Researcher: The binder covers an exposed strand of an archaeal Roadblock/LAMTOR2 domain-containing protein, along with the neighbouring loop and helix.

The target sequence is MQPALEGVIATAKKCAPSIHAIFIIDSAGSVSATSDPAPIPISDLSFLSSLMLIAQHIASGFKLGNVNHMFLEGKEKSMILIKATDKNSIVAVIENSMPTPPALVSLRIIVEHLKKLEELTGESQTIP

The starting 63-residue minibinder is SLEKIEIVVDKINGRPDPEEVKEFGKRLRPGPDPVIAKFAGNRIYIFAAPDEESADKKLELLN

Predicted complex (target, then binder):
Amino acid sequence: MQPALEGVIATAKKCAPSIHAIFIIDSAGSVSATSDPAPIPISDLSFLSSLMLIAQHIASGFKLGNVNHMFLEGKEKSMILIKATDKNSIVAVIENSMPTPPALVSLRIIVEHLKKLEELTGESQTIP
Amino acid sequence: SLEKIEIVVDKINGRPDPEEVKEFGKRLRPGPDPVIAKFAGNRIYIFAAPDEESADKKLELLN
Repeated sequence: MQPALEGVIATAKKCAPSIHAIFIIDSAGSVSATSDPAPIPISDLSFLSSLMLIAQHIASGFKLGNVNHMFLEGKEKSMILIKATDKNSIVAVIENSMPTPPALVSLRIIVEHLKKLEELTGESQTIP
Repeated sequence: SLEKIEIVVDKINGRPDPEEVKEFGKRLRPGPDPVIAKFAGNRIYIFAAPDEESADKKLELLN
């Protein structure tokens, strides 16, 4: 399962050149899979998870429905945060010199793959 | 540093209270710098901007 997810991530990154790195994180900010083996400090990832929770809280308070995604723009790089499932979120680091719309399409493919994987998490998985 | 936060929602069912959105923006980007929140369509924008006019100009550039 995890090797297949890393394959999907690699394909998504290849199809959207603006994507510098992709991280799949849980609600605590722990990395489940990534396109970039270089570590990101746990405090940064935990902060991003907290931002998603805060955004969902304010959306509920304003009766705006579900948060689809968040886009955090910096000067050189940006981030797209997507709450893919109850357990997993996607953090994509984007180069600002490139168009964002192709990145979102690629990330949505990962979202659908994660949903499929989570439908399978209740199954007994025996690995030799 | 963070220039802008954009939150995309499924739909806006009411009119957000600008003061509550401003407080949300300060929680996301704490500090002494002014934070201005704007909404347009199904998006909430939180800008690092000194006043409403500067934020409106930034919003115009996105559209």

How do they meet?

Modeller: The binder's first strand pairs with target residues Asn68 to Glu73, while its first helix lies against target Ile58 and Phe62. All structures and binding outcomes here are computed, not measured.

Researcher: The first trial is Ile7→Glu, in the binder's pairing strand. Ile7 rests on target Val67 and Met70.

Modeller: Predicted affinity falls sharply, and no reliable bound arrangement emerges. Burying a charge among nonpolar side chains is probably too costly.

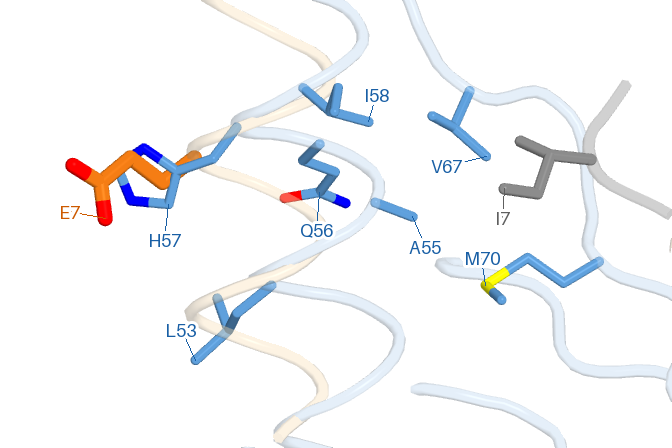
Ile7→Glu overlaid on the earlier pose near target Val67 and Met70, with the old side chain gray, the new one orange and target residues blue. Dashes in these pictures mark polar contacts in a single prediction; the description keeps to bonds found in a majority of the models.

Researcher: What about Asn13→Gly? This loop residue hydrogen-bonds to the backbone of target Lys63.

Modeller: It is predicted to be neutral. Glycine bonds to Lys63 through its own backbone, so the side chain seems dispensable. The starting design remains the incumbent.

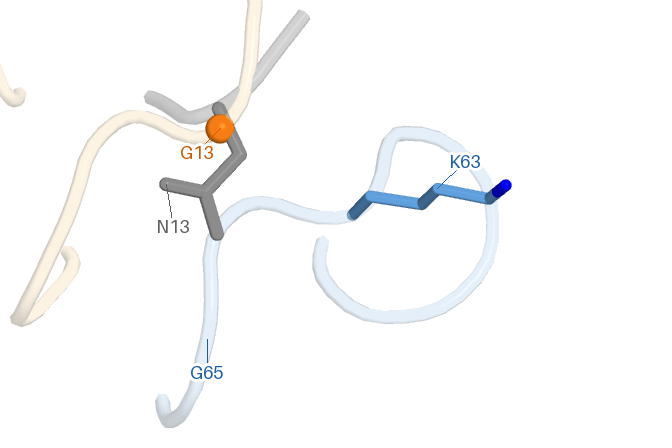
Asn13→Gly near target Lys63 and Gly65.

Researcher: Take Lys4→Arg/Phe24→Met. Lys4 makes a backbone hydrogen bond and a salt bridge with target Glu73, and helical Phe24 touches target Ile54, Ala55 and Ile58.

Modeller: Predicted binding is stronger, and both are carried forward. Arg4 keeps those bonds and adds target Phe71, while Met24 sits on target Ile58 and Phe62. Arginine's broad tip may suit the aromatic ring, but neither mutation is tested alone here.

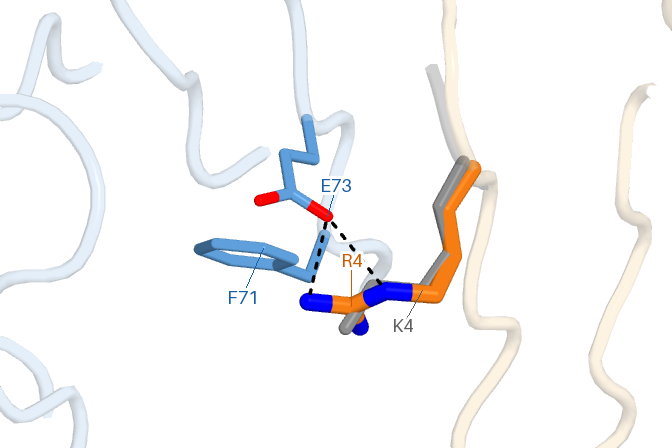
Lys4→Arg near target Phe71 and Glu73.

Researcher: And Ile44→Leu, in the binder's third strand, where isoleucine touches target Leu64?

Modeller: This is expected to help, and it joins the incumbent. Leu44 only grazes target Ile58, but binder Pro16 now reaches Leu64. The different branching may let neighbouring residues settle better.

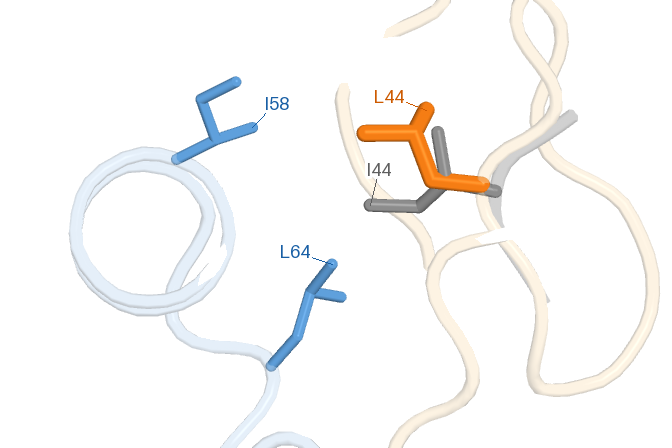
Ile44→Leu near target Ile58 and Leu64.

Researcher: Met24→Phe restores the original residue. The methionine lies on target Ile58 and Phe62.

Modeller: Predicted affinity rises, so phenylalanine stays. It has the same partners, while binder Ile7 gains Ile58 and binder Leu44 gains Phe62. A rigid ring probably organizes this hydrophobic cluster better, suggesting that Arg4 supplied the earlier gain, though the background has changed.

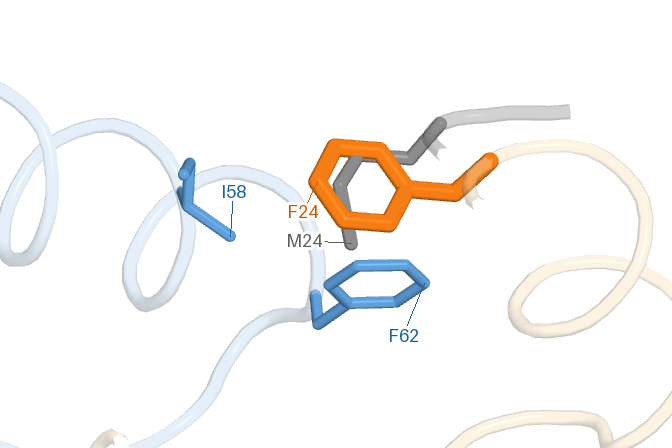
Met24→Phe near target Ile58 and Phe62.

Researcher: How does Phe24→Gln fare on that same target pair, Ile58 and Phe62?

Modeller: Predicted binding is far weaker, with no dependable docking. A polar amide is likely a poor substitute for a ring on this greasy patch.

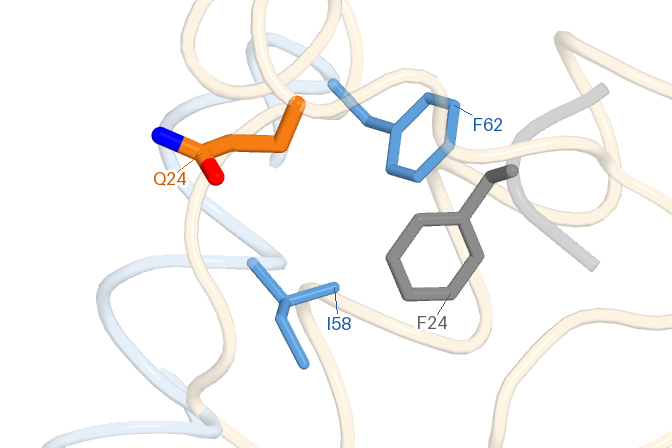
Phe24→Gln overlaid on the earlier pose near target Ile58 and Phe62.

Researcher: Consider Ile12→Tyr, in a loop that now just brushes target Leu64.

Modeller: Predicted affinity holds about level, leaving the incumbent in place. Tyrosine lies more fully against Leu64, but extra contact at this edge apparently adds little.

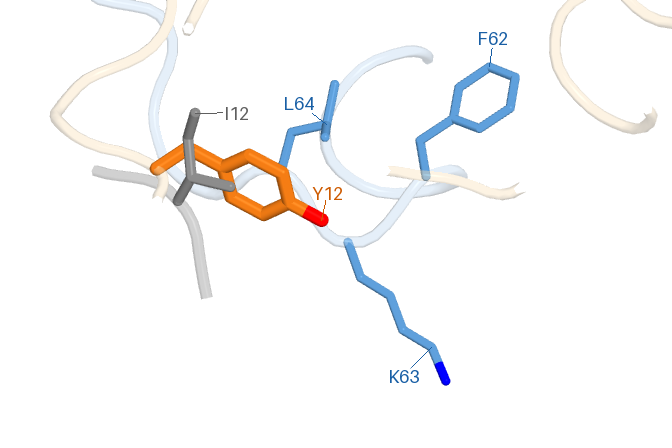
Ile12→Tyr near target Phe62, Lys63 and Leu64.

Researcher: What of Ser1→Ala/Leu2→Phe/Glu6→Pro? Ser1 skims target Gly74 and Lys75, Leu2 touches target Leu72, and Glu6 lies on target Phe71 and pairs with its backbone.

Modeller: The set is predicted to be severely deleterious, and the binder finds no convincing placement. Proline lacks the backbone NH used in strand pairing, making it a plausible cause, although the other mutations may contribute.

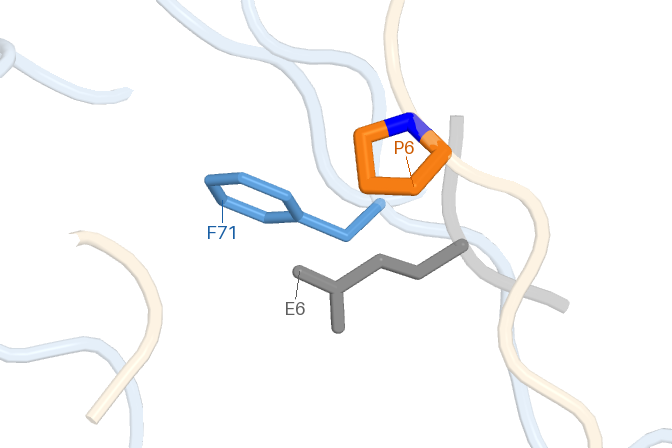
Glu6→Pro overlaid on the earlier pose near target Phe71.

Researcher: Then comes Ile7→Val/Val9→Gln/Lys11→Ala. On the target, Ile7 contacts Ala55, Ile58, Val67 and Met70, Val9 contacts Leu64, Asn66 and Val67, and Lys11 makes a backbone bond with Gly65.

Modeller: Predicted affinity drops steeply, and the pose becomes uncertain. Shrinking one hydrophobic side chain and making another polar could undermine the core, but the three effects cannot be separated.

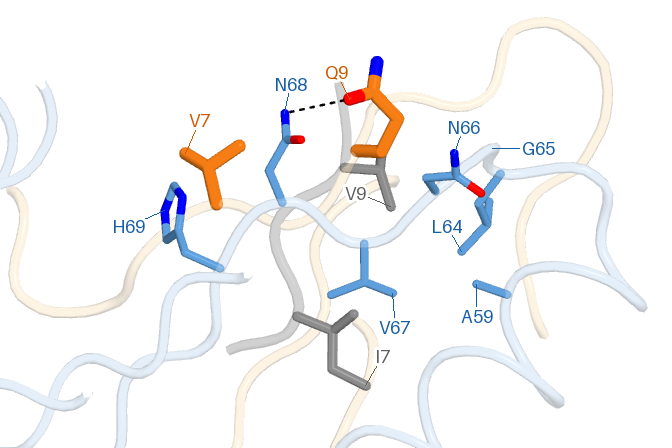
Val9→Gln and Ile7→Val near target Ala59, Leu64 and Val67.

Researcher: And Arg4→Lys/Glu6→Arg? Both old residues touch target Phe71, and Arg4 also forms the salt bridge to target Glu73.

Modeller: They are expected to hurt badly, and no trustworthy complex forms in the model. Lys4 is tolerated in the starting design, so suspicion leans toward the charge reversal at position 6, without isolating it.

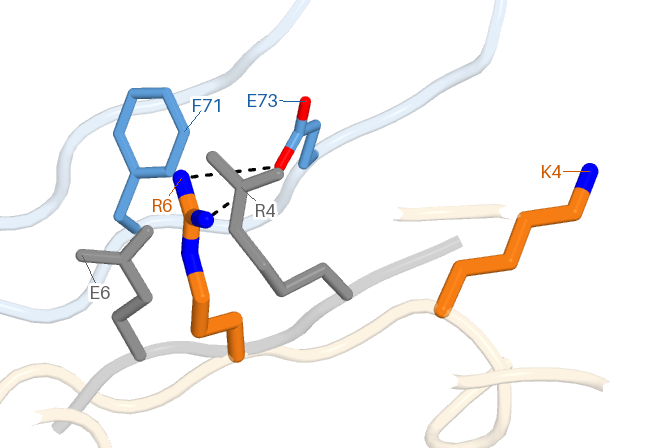
Glu6→Arg and Arg4→Lys near target Phe71 and Glu73.

Researcher: What does Ile7→Ala do alone, where isoleucine meets target Ala55, Ile58, Val67 and Met70?

Modeller: It makes predicted binding much weaker, with no well-defined pose. A methyl group probably leaves the pocket underfilled, so size seems to matter as well as nonpolarity.

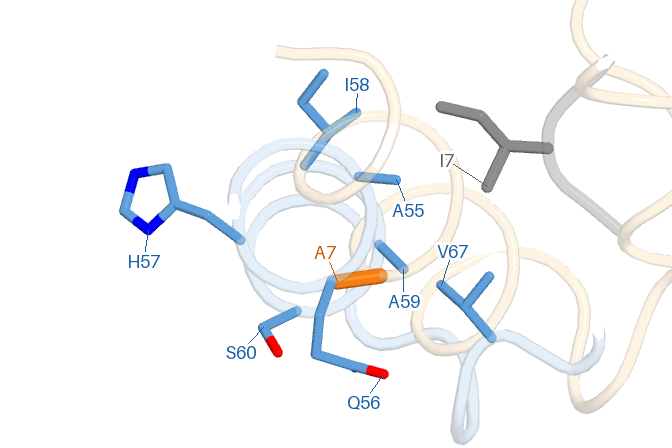
Ile7→Ala overlaid on the earlier pose near target Ala55, Ile58 and Val67.

Researcher: Take Glu3→Lys/Arg29→Gln/Pro30→Ser. Glu3 pairs with the backbone of target Glu73 and forms a salt bridge to target Lys75. The other two sit in a loop without lasting target contact.

Modeller: Together they are predicted to be beneficial, and all three enter the incumbent. Lys3 keeps the Glu73 pairing but loses Lys75, and the loop still makes no steady contact. Positive charge near Glu73 might be favorable, but the contacts do not explain the gain.

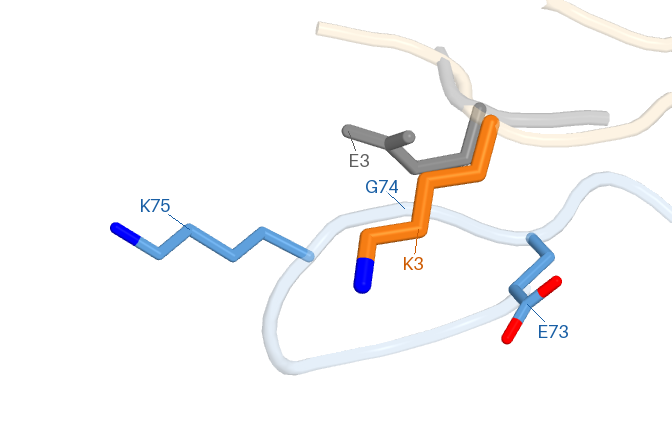
Glu3→Lys near target Glu73, Gly74 and Lys75.

Researcher: How about Ile7→Val/Asp10→Thr? Ile7 fills the pocket that includes target Ile58. Asp10 makes a backbone bond with target Asn66 and a hydrogen bond to target Asn68.

Modeller: Predicted affinity falls a long way. Val7 no longer reaches Ile58, Thr10 keeps Asn66 but loses Asn68, and binder Leu44 parts from target Phe62. Either shorter reach or lost hydrogen bonding could be responsible.

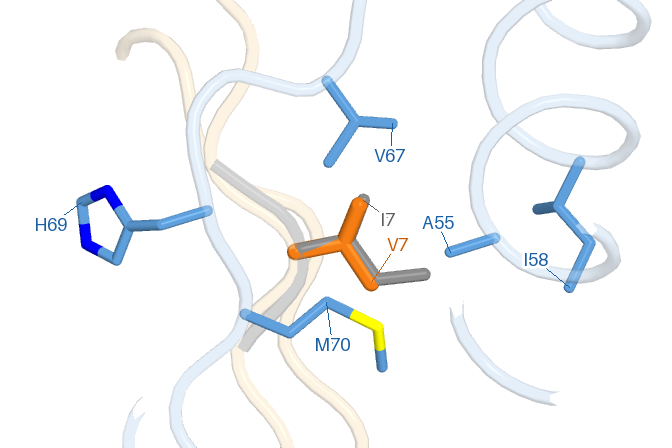
Ile7→Val near target Ala55, Ile58, Val67 and Met70.

Researcher: What happens with Glu6→Val, at the strand position that pairs with and leans on target Phe71?

Modeller: It is predicted to be strongly deleterious. Valine retains both interactions, so its own contacts offer no explanation. Elsewhere, binder Arg4, Ile7 and Leu44 lose target Phe71, Ile58 and Phe62 respectively, suggesting a subtle shift in how the binder sits.

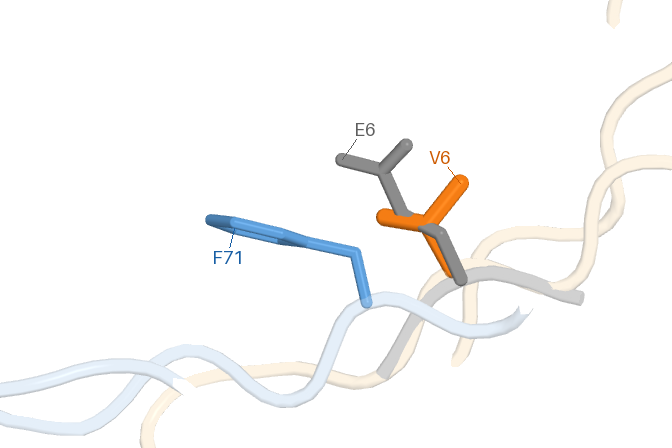
Glu6→Val near target Phe71.

Researcher: And Asp10→Ser alone, replacing the residue bonded to target Asn66 and Asn68?

Modeller: That is expected to hurt greatly. The backbone bond to Asn66 survives, but the Asn68 interaction disappears, as with threonine, and binder Leu44 again loses target Phe62. A short hydroxyl side chain apparently cannot stand in for the carboxylate.

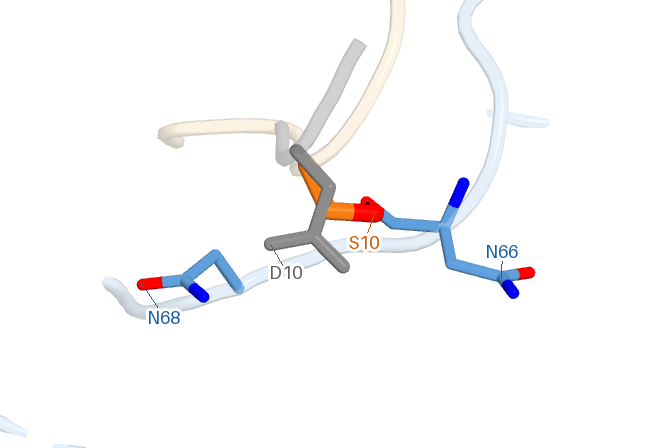
Asp10→Ser near target Asn66 and Asn68.

Researcher: What about Leu2→Ile, where leucine rests on target Leu72?

Modeller: Predicted binding is essentially unchanged, and the incumbent stands. Isoleucine makes only light contact with target Leu72 and Glu73, so close packing at this terminus seems unimportant.

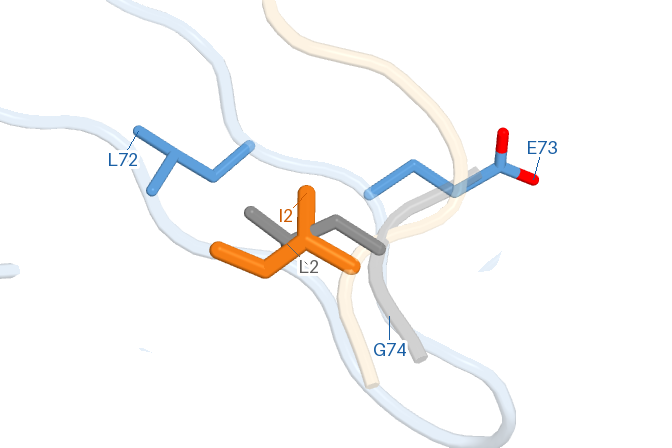
Leu2→Ile near target Leu72, Glu73 and Gly74.

Researcher: Consider Val8→Ile/Val21→Met/Phe24→Trp. On the target, Val8 pairs with Asn68 and His69, Val21 touches Phe62, and Phe24 touches Ile58 and Phe62.

Modeller: Predicted affinity falls heavily. All three keep their partners and Trp24 adds target His57, while binder Arg4 loses target Phe71. The combined bulk may strain the fit, but the contacts do not show which mutation is responsible.

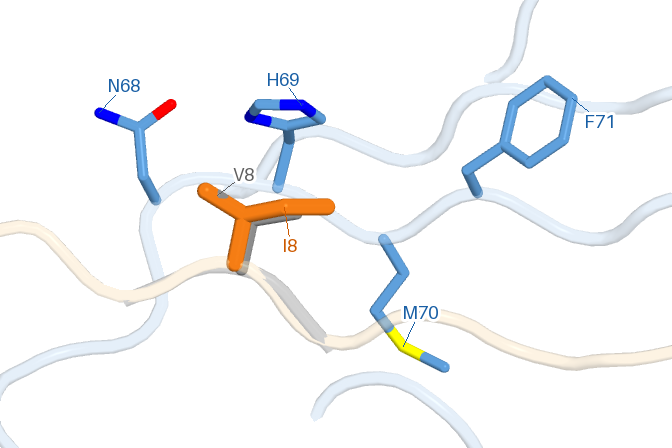
Val8→Ile near target Asn68, His69, Met70 and Phe71.

Researcher: Which design comes out best overall?

Modeller: The one carrying Glu3→Lys/Lys4→Arg/Arg29→Gln/Pro30→Ser/Ile44→Leu. Its predicted binding is far stronger than the start's, and its interface is modelled with confidence.

Its sequence is SLKRIEIVVDKINGRPDPEEVKEFGKRLQSGPDPVIAKFAGNRLYIFAAPDEESADKKLELLN

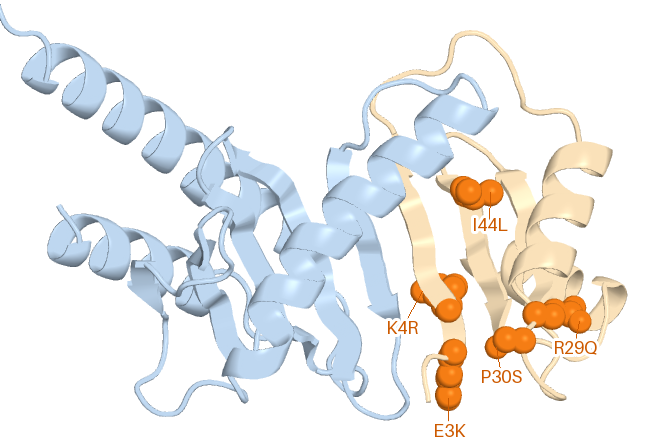
The final complex, with the target pale blue, the binder pale orange and side chains that differ from the start as orange spheres.

Researcher: So what does this target want from a binder?

Modeller: The predictions favor a strand and adjoining loop whose backbone pairs with the target from Gly65 to Glu73, beside a snug hydrophobic cluster. Binder Ile7 fills the pocket of target Ala55, Ile58, Val67 and Met70, and binder Val9 covers target Leu64 and Val67. Binder Phe24 and Leu44 complete the cluster around target Ile58 and Phe62.

Among polar binder residues, they favor Asp10 for target Asn68, Glu6 beside target Phe71, and probably Arg4 spanning target Phe71 and Glu73. Binder positions 2, 12 and 13 look more forgiving.

They argue against a small or charged residue at position 7, a polar one at 24, and hydroxyl replacements for Asp10. Replacing Glu6 looks risky, as does enlarging several interface side chains at once.